Editing an antibody Fv against a Siphonobacter DUF6924 protein

The target is a DUF6924 domain-containing protein from unclassified Siphonobacter: MATIPETEFPLILRTDFSNNDLVNMLYEEALKGNQEDEYTPYVEVLNDQSFEGFTPQDLLKLIPKDYAHNFMFILDSLTIQHPEHPFICLSLSEFTFGETLRFIPKELYILESNLFTANMLFEEFIDKTDIDGIFRATGWYS

The starting Fv is: VH: EVQLQQSGPELEKPGASVKISCKASGYTITSYNMNWVKQSNGKSLEWIGNIYRYNGGTSYNQKFKGRATLTVDKSSSTAYMQLKSLTSEDSAVYYCARKDNHNLALDYWGQGTTLTVSS VL: DIQMTQSPASLSASVGETVTITCRASKNIRGYLAWYQQKQGKSPQLLVYNAKKLAEGVPSRFSGSGSGTQFSLKINSLQPEDFGSYYCQHAVQGSLTFGGGTKLEIK

Computed backbone of the complex, before any changes:
């Protein structure tokens, strides 16, 4: 039976095991952070095949009651298939519990840093997604 | 040029309330979170609380929760910090400070407002 | 409940010397730490964010280092304008905590 582990850092949880080479490249891209501003995202990758095919709704049922993190990231089939490889950010915060947004891998550090420090609310990121529902940090630095 | 201009010195008696203002210019006040910080004579800076630009929601240091109230008036571009049930230990300099969205730090500070609470 | 232990509390040094100020967190705060300078009678000013990145306009003689629980601010070749107080600061889940401060005085 699949269980979500207690970890020091928020997870990137993998649910599609069809293309290991691409997935490893996407982890590398997502974990780069922003070298100019000295951002390094603090996340842990979970490659457990027991989660194959799980949806965000399936994962919500598995969240421990005292889970330490207010969000997690998910790499799923759409991440693999879509040309921009958008990950899911799943909110575990009380007010937005279970809400999701998509984001391109290079922007993972923005989500991790702002959500961990509570500098931004999850709903702010939803409002900042592009019209297709993918957060690309459009206009972020303007 | 970003500027945070705070209201002038306050002299109050124990048990009273005070409301300190912080007028923002050079940017739109609702585009950045506003924080308030207390500095007592020769002591470390103490965070009082934050007001979110997004929805006006607040978070407070537990030490000040229930006594401090943070607000923003968008039409006057002014943030406020109200502190009630004053004691002599509230005598300090109070700063407003803007939190930057990119560096996650307090990048602009007001000039400070001195509060003196004495009987 | 995170404690920030900043040391030393005060430091005497001469112009031209190199000094290091340290900040220890009671738990892992990753790299989300800032340094501020406060000159006598003035407001604090941001020097360093994300532990290592100099804020705009800060001279290169300042440098920040560390991650996790151990952080340092180094000032090479002190100038007269560098004397004052220095504070570290972290943010975790909407809470901000400052270190106790280091007063840097001229010897």
């Amino acid at each position: 039976m699949a269980t979500i582990p207690e970890t020091e850092f928020p997870l990137i949880l993998r649910t599609d095991f069809s293309n290991n080479d691409l997935v490893n490249m996407l982890y590398e891209e997502a974990l780069k952070g922003n070298q100019e501003d000295e951002y390094t995202p603090y996340v842990e990758v979970l490659n457990d095949q027991s989660f194959e095919g799980f949806t965000p709704q399936d994962l919500l049922k598995l969240i421990p009651k005292d889970y330490a993190h207010n969000f997690m990231f998910i790499l799923d089939s759409l991440t693999i298939q879509h040309p921009e490889h958008p990950f899911i950010c799943l909110s575990l915060s009380e007010f937005t519990f279970g809400e999701t947004l998509r984001f391109i891998p290079k922007e993972l550090y923005i989500l991790e840093s702002n959500l961990f420090t509570a500098n931004m609310l999850f709903e702010e990121f939803i409002d900042k997604t592009d019209i297709d529902g993918i957060f690309r940090a459009t206009g972020w630095y303007s | 040029e970003v500027q945070l201009q705070q209201s002038g010195p306050e002299l109050e008696k124990p048990g009273a309330s005070v409301k300190i203002s912080c007028k923002a210019s050079g940017y739109t006040i609702t585009s950045y979170n506003m924080n308030w910080v207390k500095q007592s004579n020769g002591k470390s800076l103490e965070w009082i609380g934050n007001i979110y630009r997004y929805n006006g929601g607040t978070s407070y240091n537990q030490k000040f929760k229930g006594r401090a109230t943070l607000t923003v008036d968008k039409s006057s571009s002014t943030a406020y910090m109200q502190l009630k049930s004053l004691t002599s230990e509230d005598s300090a300099v109070y700063y407003c400070a803007r939190k930057d969205n990119h560096n996650l730090a307090l990048d602009y500070w007001g000039q400070g407002t001195t509060l003196t609470v004495s009987s | 409940d995170i404690q920030m232990t900043q040391s030393p509390a005060s430091l005497s040094a001469s112009v031209g010397e190199t000094v290091t100020i340290t900040c220890r967190a009671s738990k892992n705060i990753r790299g989300y730490l800032a340094w501020y300078q406060q000159k006598q009678g003035k407001s604090p000013q941001l020097l360093v964010y994300n532990a290592k990145k100099l804020a705009e306009g800060v001279p290169s003689r300042f440098s920040g280092s560390g991650s996790g629980t151990q952080f340092s601010l180094k000032i090479n070749s002190l100038q007269p304008e560098d004397f004052g107080s220095y504070y570290c600061q972290h943010a975790v889940q909407g809470s901000l905590t400052f270190g106790g401060g280091t007063k840097l005085e001229i010897k």

The target site combines helical residues, including E112, F116, T117, E123, E124 and D127, with loops bearing E8, the acidic run E36 to E38, Y39, Y42, A118 to L121, and W140. Binder residues are marked HC (heavy chain) or LC (light chain) and numbered sequentially along each chain; unmarked residues are the target's.

All structures and effects here are computed, and no binding was measured. Each mutant is built on and compared with the reference, the best design so far.

1. What does HC H102N do in CDR-H3? Result: The mutant is predicted to bind more weakly. Histidine lies against W140 and Y141 and hydrogen-bonds to the side chain and backbone of W140. Asparagine keeps the side-chain bond but loses the packing and the bond to the W140 backbone, suggesting that the ring matters.

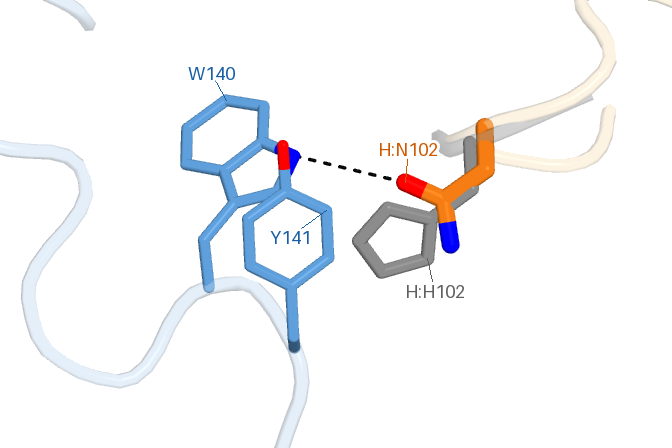
HC H102N beside W140 and Y141, with the old side chain gray, the new one orange and target residues blue. Throughout, dashed lines are the polar contacts of just the one model drawn; the discussion ignores those that don't recur across predictions.

2. How do HC Y54D and LC R30A fare together? Result: The predicted effect is negative. In CDR-H2, tyrosine rests on E123, E124 and D127 and hydrogen-bonds to D127. Aspartate instead pairs with K128 but brings negative charge near E124. In CDR-L1, alanine retains arginine's aromatic neighbours but loses its salt bridge to E112. Either edit could be responsible.

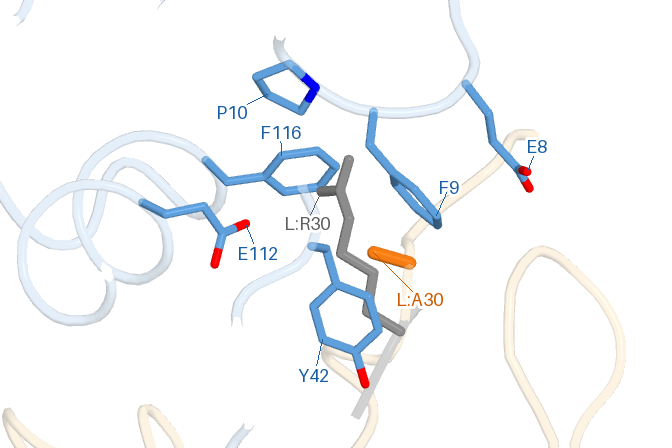
LC R30A with F9, Y42, E112 and F116.

3. What follows from HC D100L with LC K53I? Result: The pair is expected to reduce affinity. HC position 100 only grazes N119 with either side chain. In CDR-L2, lysine runs along E36 to E38 and bonds to the E36 backbone, whereas isoleucine just brushes D37. This acidic loop probably suits a long, positive side chain better.

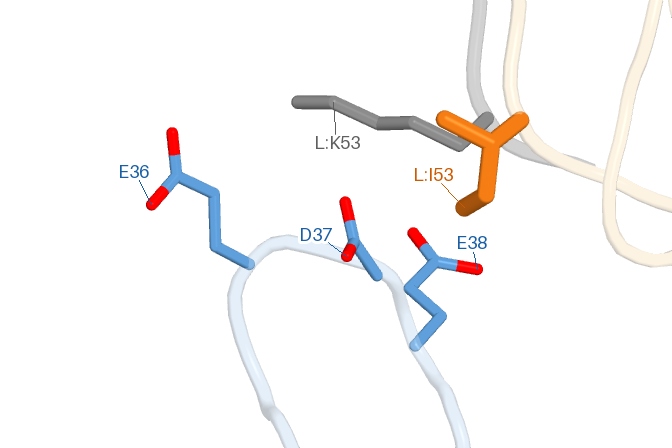
LC K53I beside E36, D37 and E38.

4. What happens with LC Y49R and LC Q93G? Result: This mutant is predicted to bind more tightly and becomes the reference. The framework arginine turns a hydrogen bond with D37 into a salt bridge, while glycine in CDR-L3 preserves the backbone-to-backbone bond with F116. Charge pairing is a plausible source of the gain, though neither edit is tested alone.

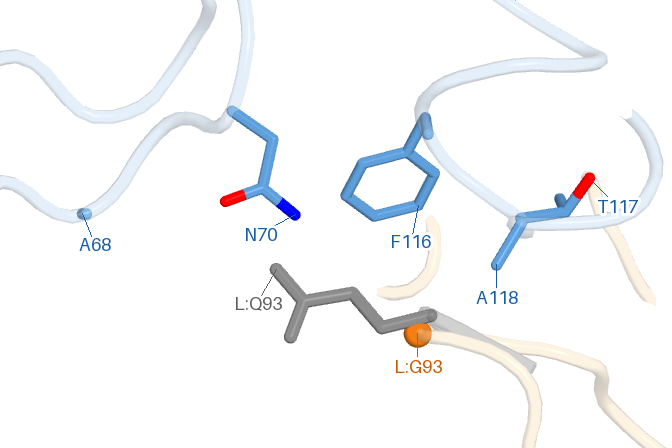
LC Q93G near F116, T117 and A118.

5. How does the design respond to LC Y32W and LC G93P? Result: The edits are predicted to be harmful. Tryptophan stays against S113, F116 and T117 but trades tyrosine's hydrogen bond with E112 for one with Y39. Proline, which has no backbone amide hydrogen, touches A118 and loses the bond to F116. The new contacts apparently do not make up for the old.

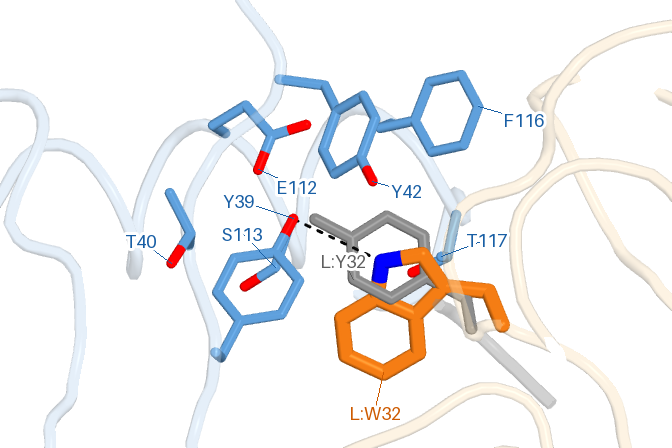
LC Y32W among Y39, E112, S113, F116 and T117.

6. What is the effect of HC Y52E? Result: The mutant is much less likely to bind, by the model. This CDR-H2 tyrosine hydrogen-bonds to the A118 backbone and leans on L121. Glutamate does neither and sits near E124, so repulsion probably compounds the lost contacts.

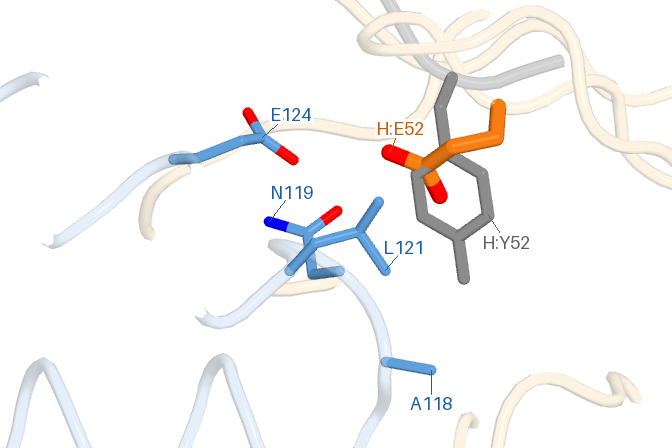
HC Y52E with A118, L121 and E124.

7. What about HC Y52Q with HC Y54I? Result: The predicted effect is strongly negative. The tyrosines had engaged A118, L121 and the helix around E124. The model cannot place this mutant reliably, so there are no new contacts to explain the result.

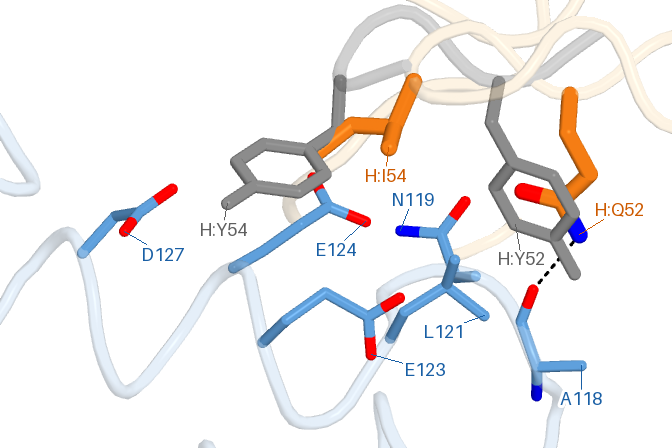
HC Y52Q and HC Y54I with A118, L121, E123, E124 and D127.

8. How do LC G31P and LC Y32F affect the design? Result: Weaker binding is predicted. Proline contacts Y39 and Y42 but gives up glycine's backbone hydrogen bond to Y42. Phenylalanine keeps the ring against S113, F116 and T117, yet lacks the hydroxyl that bonds to E112. Packing alone seems a poor substitute for these polar contacts.

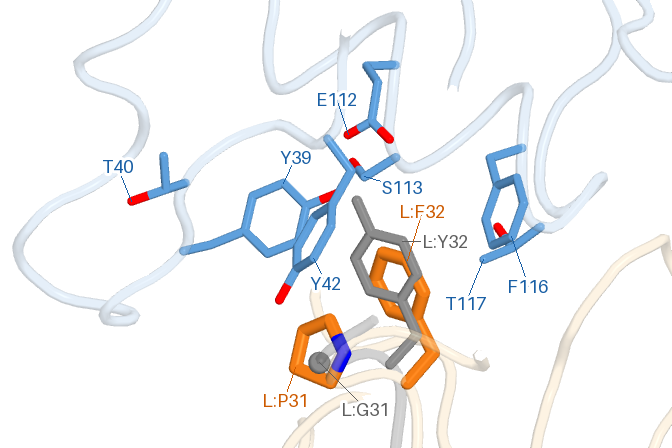
LC G31P and LC Y32F near Y39, Y42, E112 and F116.

9. What comes of pairing HC Y54S with LC N50I? Result: The pair is expected to reduce affinity sharply. Serine reaches only E124, leaving tyrosine's contacts with E123 and D127 unmade. In CDR-L2, isoleucine sits against D37 and Y39 but cannot reproduce asparagine's hydrogen bond to the D37 backbone. Both losses may contribute.

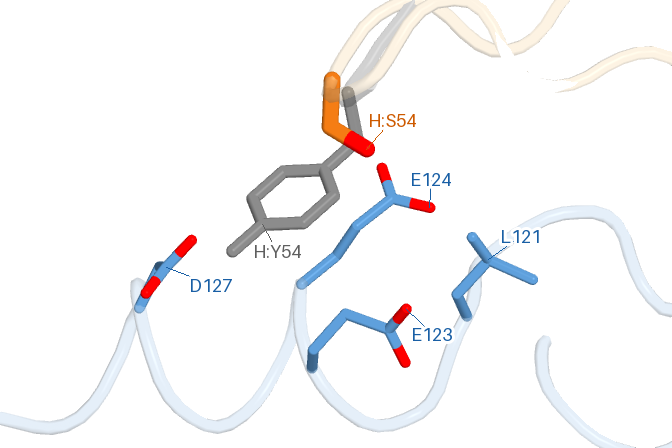
HC Y54S beside E123, E124 and D127.

10. What do LC G31R and LC Y32H do together? Result: The mutant is predicted to bind far more weakly. Arginine bonds to the backbone of D37 and E38, but the link from glycine to Y42 disappears. Histidine remains against F116 and T117 while losing S113 and the bond to E112. As in the other mutants at LC Y32, that missing bond is a possible cause.

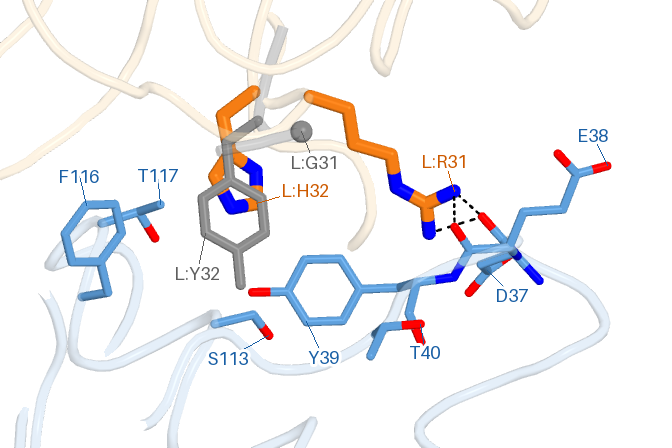
LC G31R and LC Y32H with D37, E38, Y39, F116 and T117.

11. How does LC G31K fare alone? Result: It is predicted to be harmful. Lysine also reaches the backbone of D37 and E38 and loses the Y42 bond. Proline, arginine and lysine all forfeit that bond, which suggests that glycine allows a backbone arrangement worth more than added side-chain contacts.

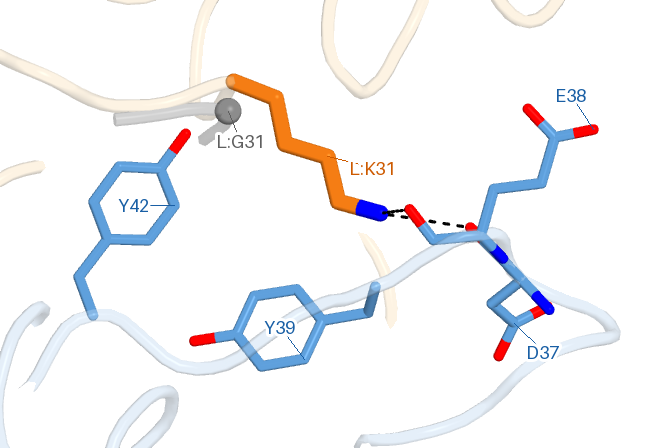
LC G31K near D37, E38, Y39 and Y42.

12. What happens with HC Y52F and HC Y54N? Result: The model makes binding much less likely. Phenylalanine keeps L121 and touches N119, but has no hydroxyl for the A118 backbone. Asparagine, like serine, contacts only E124. A ring at HC position 52 thus appears insufficient when both tyrosines change, though the cost of each edit is unresolved.

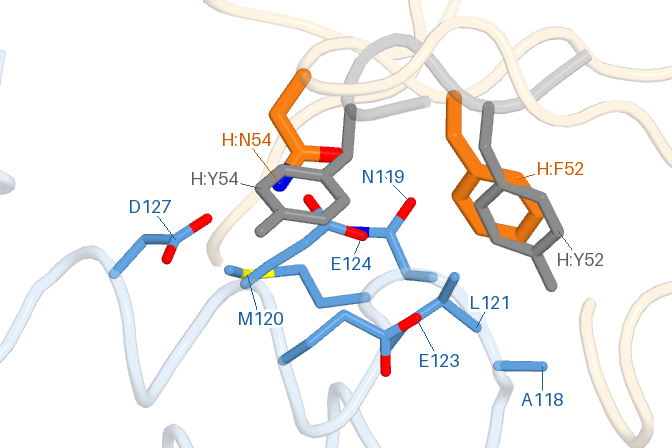
HC Y52F and HC Y54N with A118, N119, L121, E124 and D127.

13. What does LC V92A do in CDR-L3? Result: The edit is expected to enhance affinity and is carried into the reference. Valine and alanine both rest on F116, and elsewhere HC N101 loses touch with M120. The smaller side chain may fit more easily, but the contacts do not explain the gain.

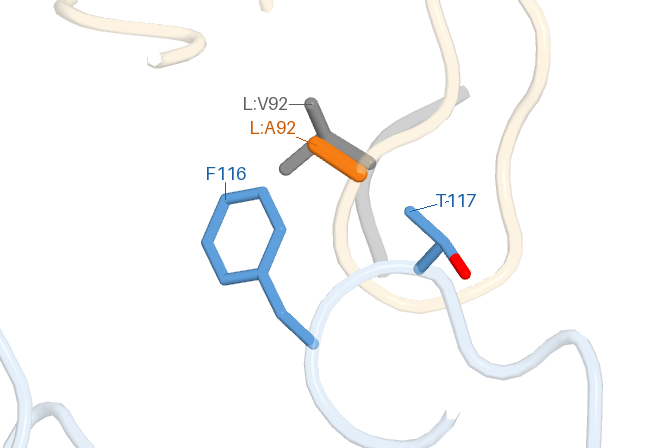
LC V92A beside F116 and T117.

14. What follows from HC N103L with LC N28R? Result: The predicted effect is positive, and both edits join the reference. HC position 103 makes only glancing contact with Y39 before and after. In CDR-L1, arginine replaces a hydrogen bond to E8 with a salt bridge and gives up contact with F9; LC R49 also settles against D37. The new charge pair may account for the gain, but the leucine could contribute.

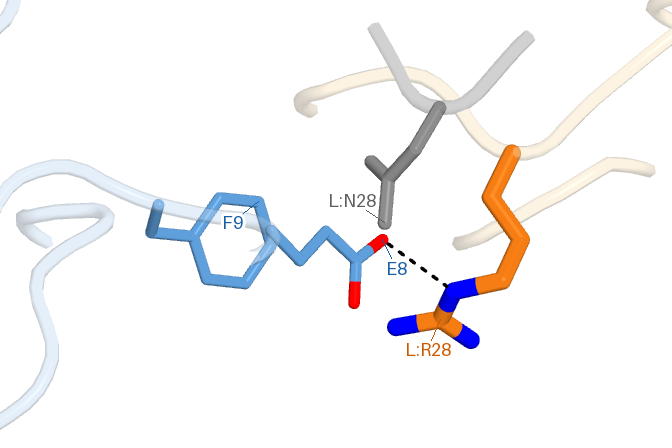
LC N28R beside E8 and F9.

15. How do HC L104R and LC N50I fare together? Result: Much weaker binding is predicted. Arginine gains a hydrogen bond to S113 but loses leucine's contact with Y39. Isoleucine touches D37, losing the bond to its backbone and the contacts with E38 and Y39. HC H102 also loses Y141 and its bonds to Y39 and the W140 backbone, suggesting a wider disturbance of CDR-H3.

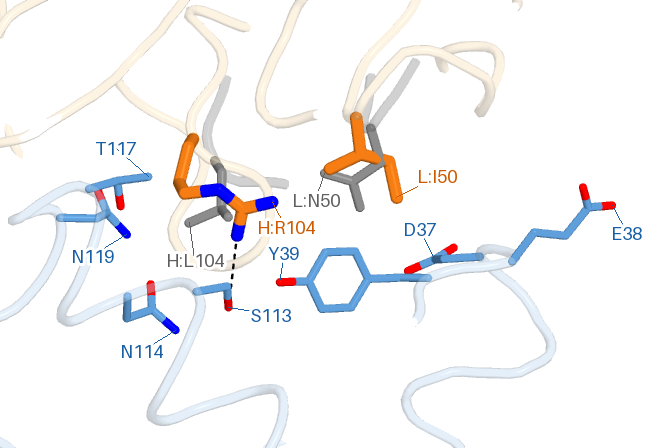
HC L104R and LC N50I with D37, E38, Y39, S113 and N119.

The best design overall is mutant 14: VH: EVQLQQSGPELEKPGASVKISCKASGYTITSYNMNWVKQSNGKSLEWIGNIYRYNGGTSYNQKFKGRATLTVDKSSSTAYMQLKSLTSEDSAVYYCARKDNHLLALDYWGQGTTLTVSS VL: DIQMTQSPASLSASVGETVTITCRASKRIRGYLAWYQQKQGKSPQLLVRNAKKLAEGVPSRFSGSGSGTQFSLKINSLQPEDFGSYYCQHAAGGSLTFGGGTKLEIK

It carries HC N103L, LC N28R, LC Y49R, LC V92A and LC Q93G. Its interface is modelled with confidence, and it is predicted to bind far more tightly than the starting Fv.

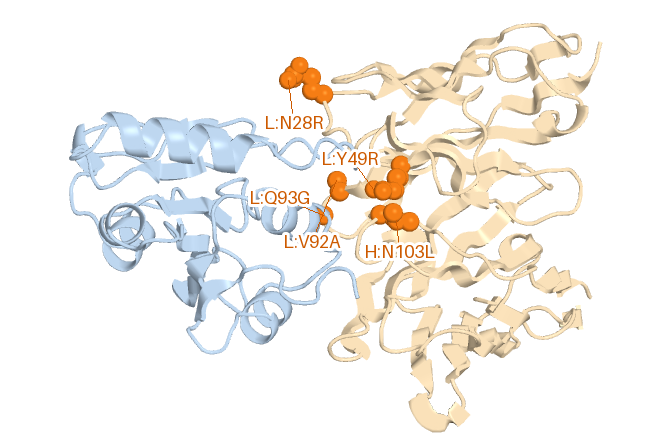
The final complex, with the target pale blue, the binder pale orange and side chains that differ from the start as orange spheres.

What does this target want from a binder? The predictions favor positive side chains placed at its acidic residues: LC R28 at E8, LC R49 at D37, LC R30 at E112 and LC K53 along E36 to E38. They also favor rings that both pack and hydrogen-bond: HC Y52 at A118 and L121, HC Y54 at D127, HC H102 at W140 and LC Y32 at E112 and F116. Small residues suit LC positions 31 (glycine) and 92 (alanine), while LC N50, HC L104 and the backbone bond from LC position 93 appear worth keeping. Only the preferences at HC positions 52 and 102 and LC positions 31 and 92 rest on single edits; the others are inferred from pairs.

The predictions argue against acidic side chains near E124, against hydrophobic replacements that remove hydrogen bonds to the E36 to E38 loop, and against adding even a positive side chain where it costs the backbone bond to Y42.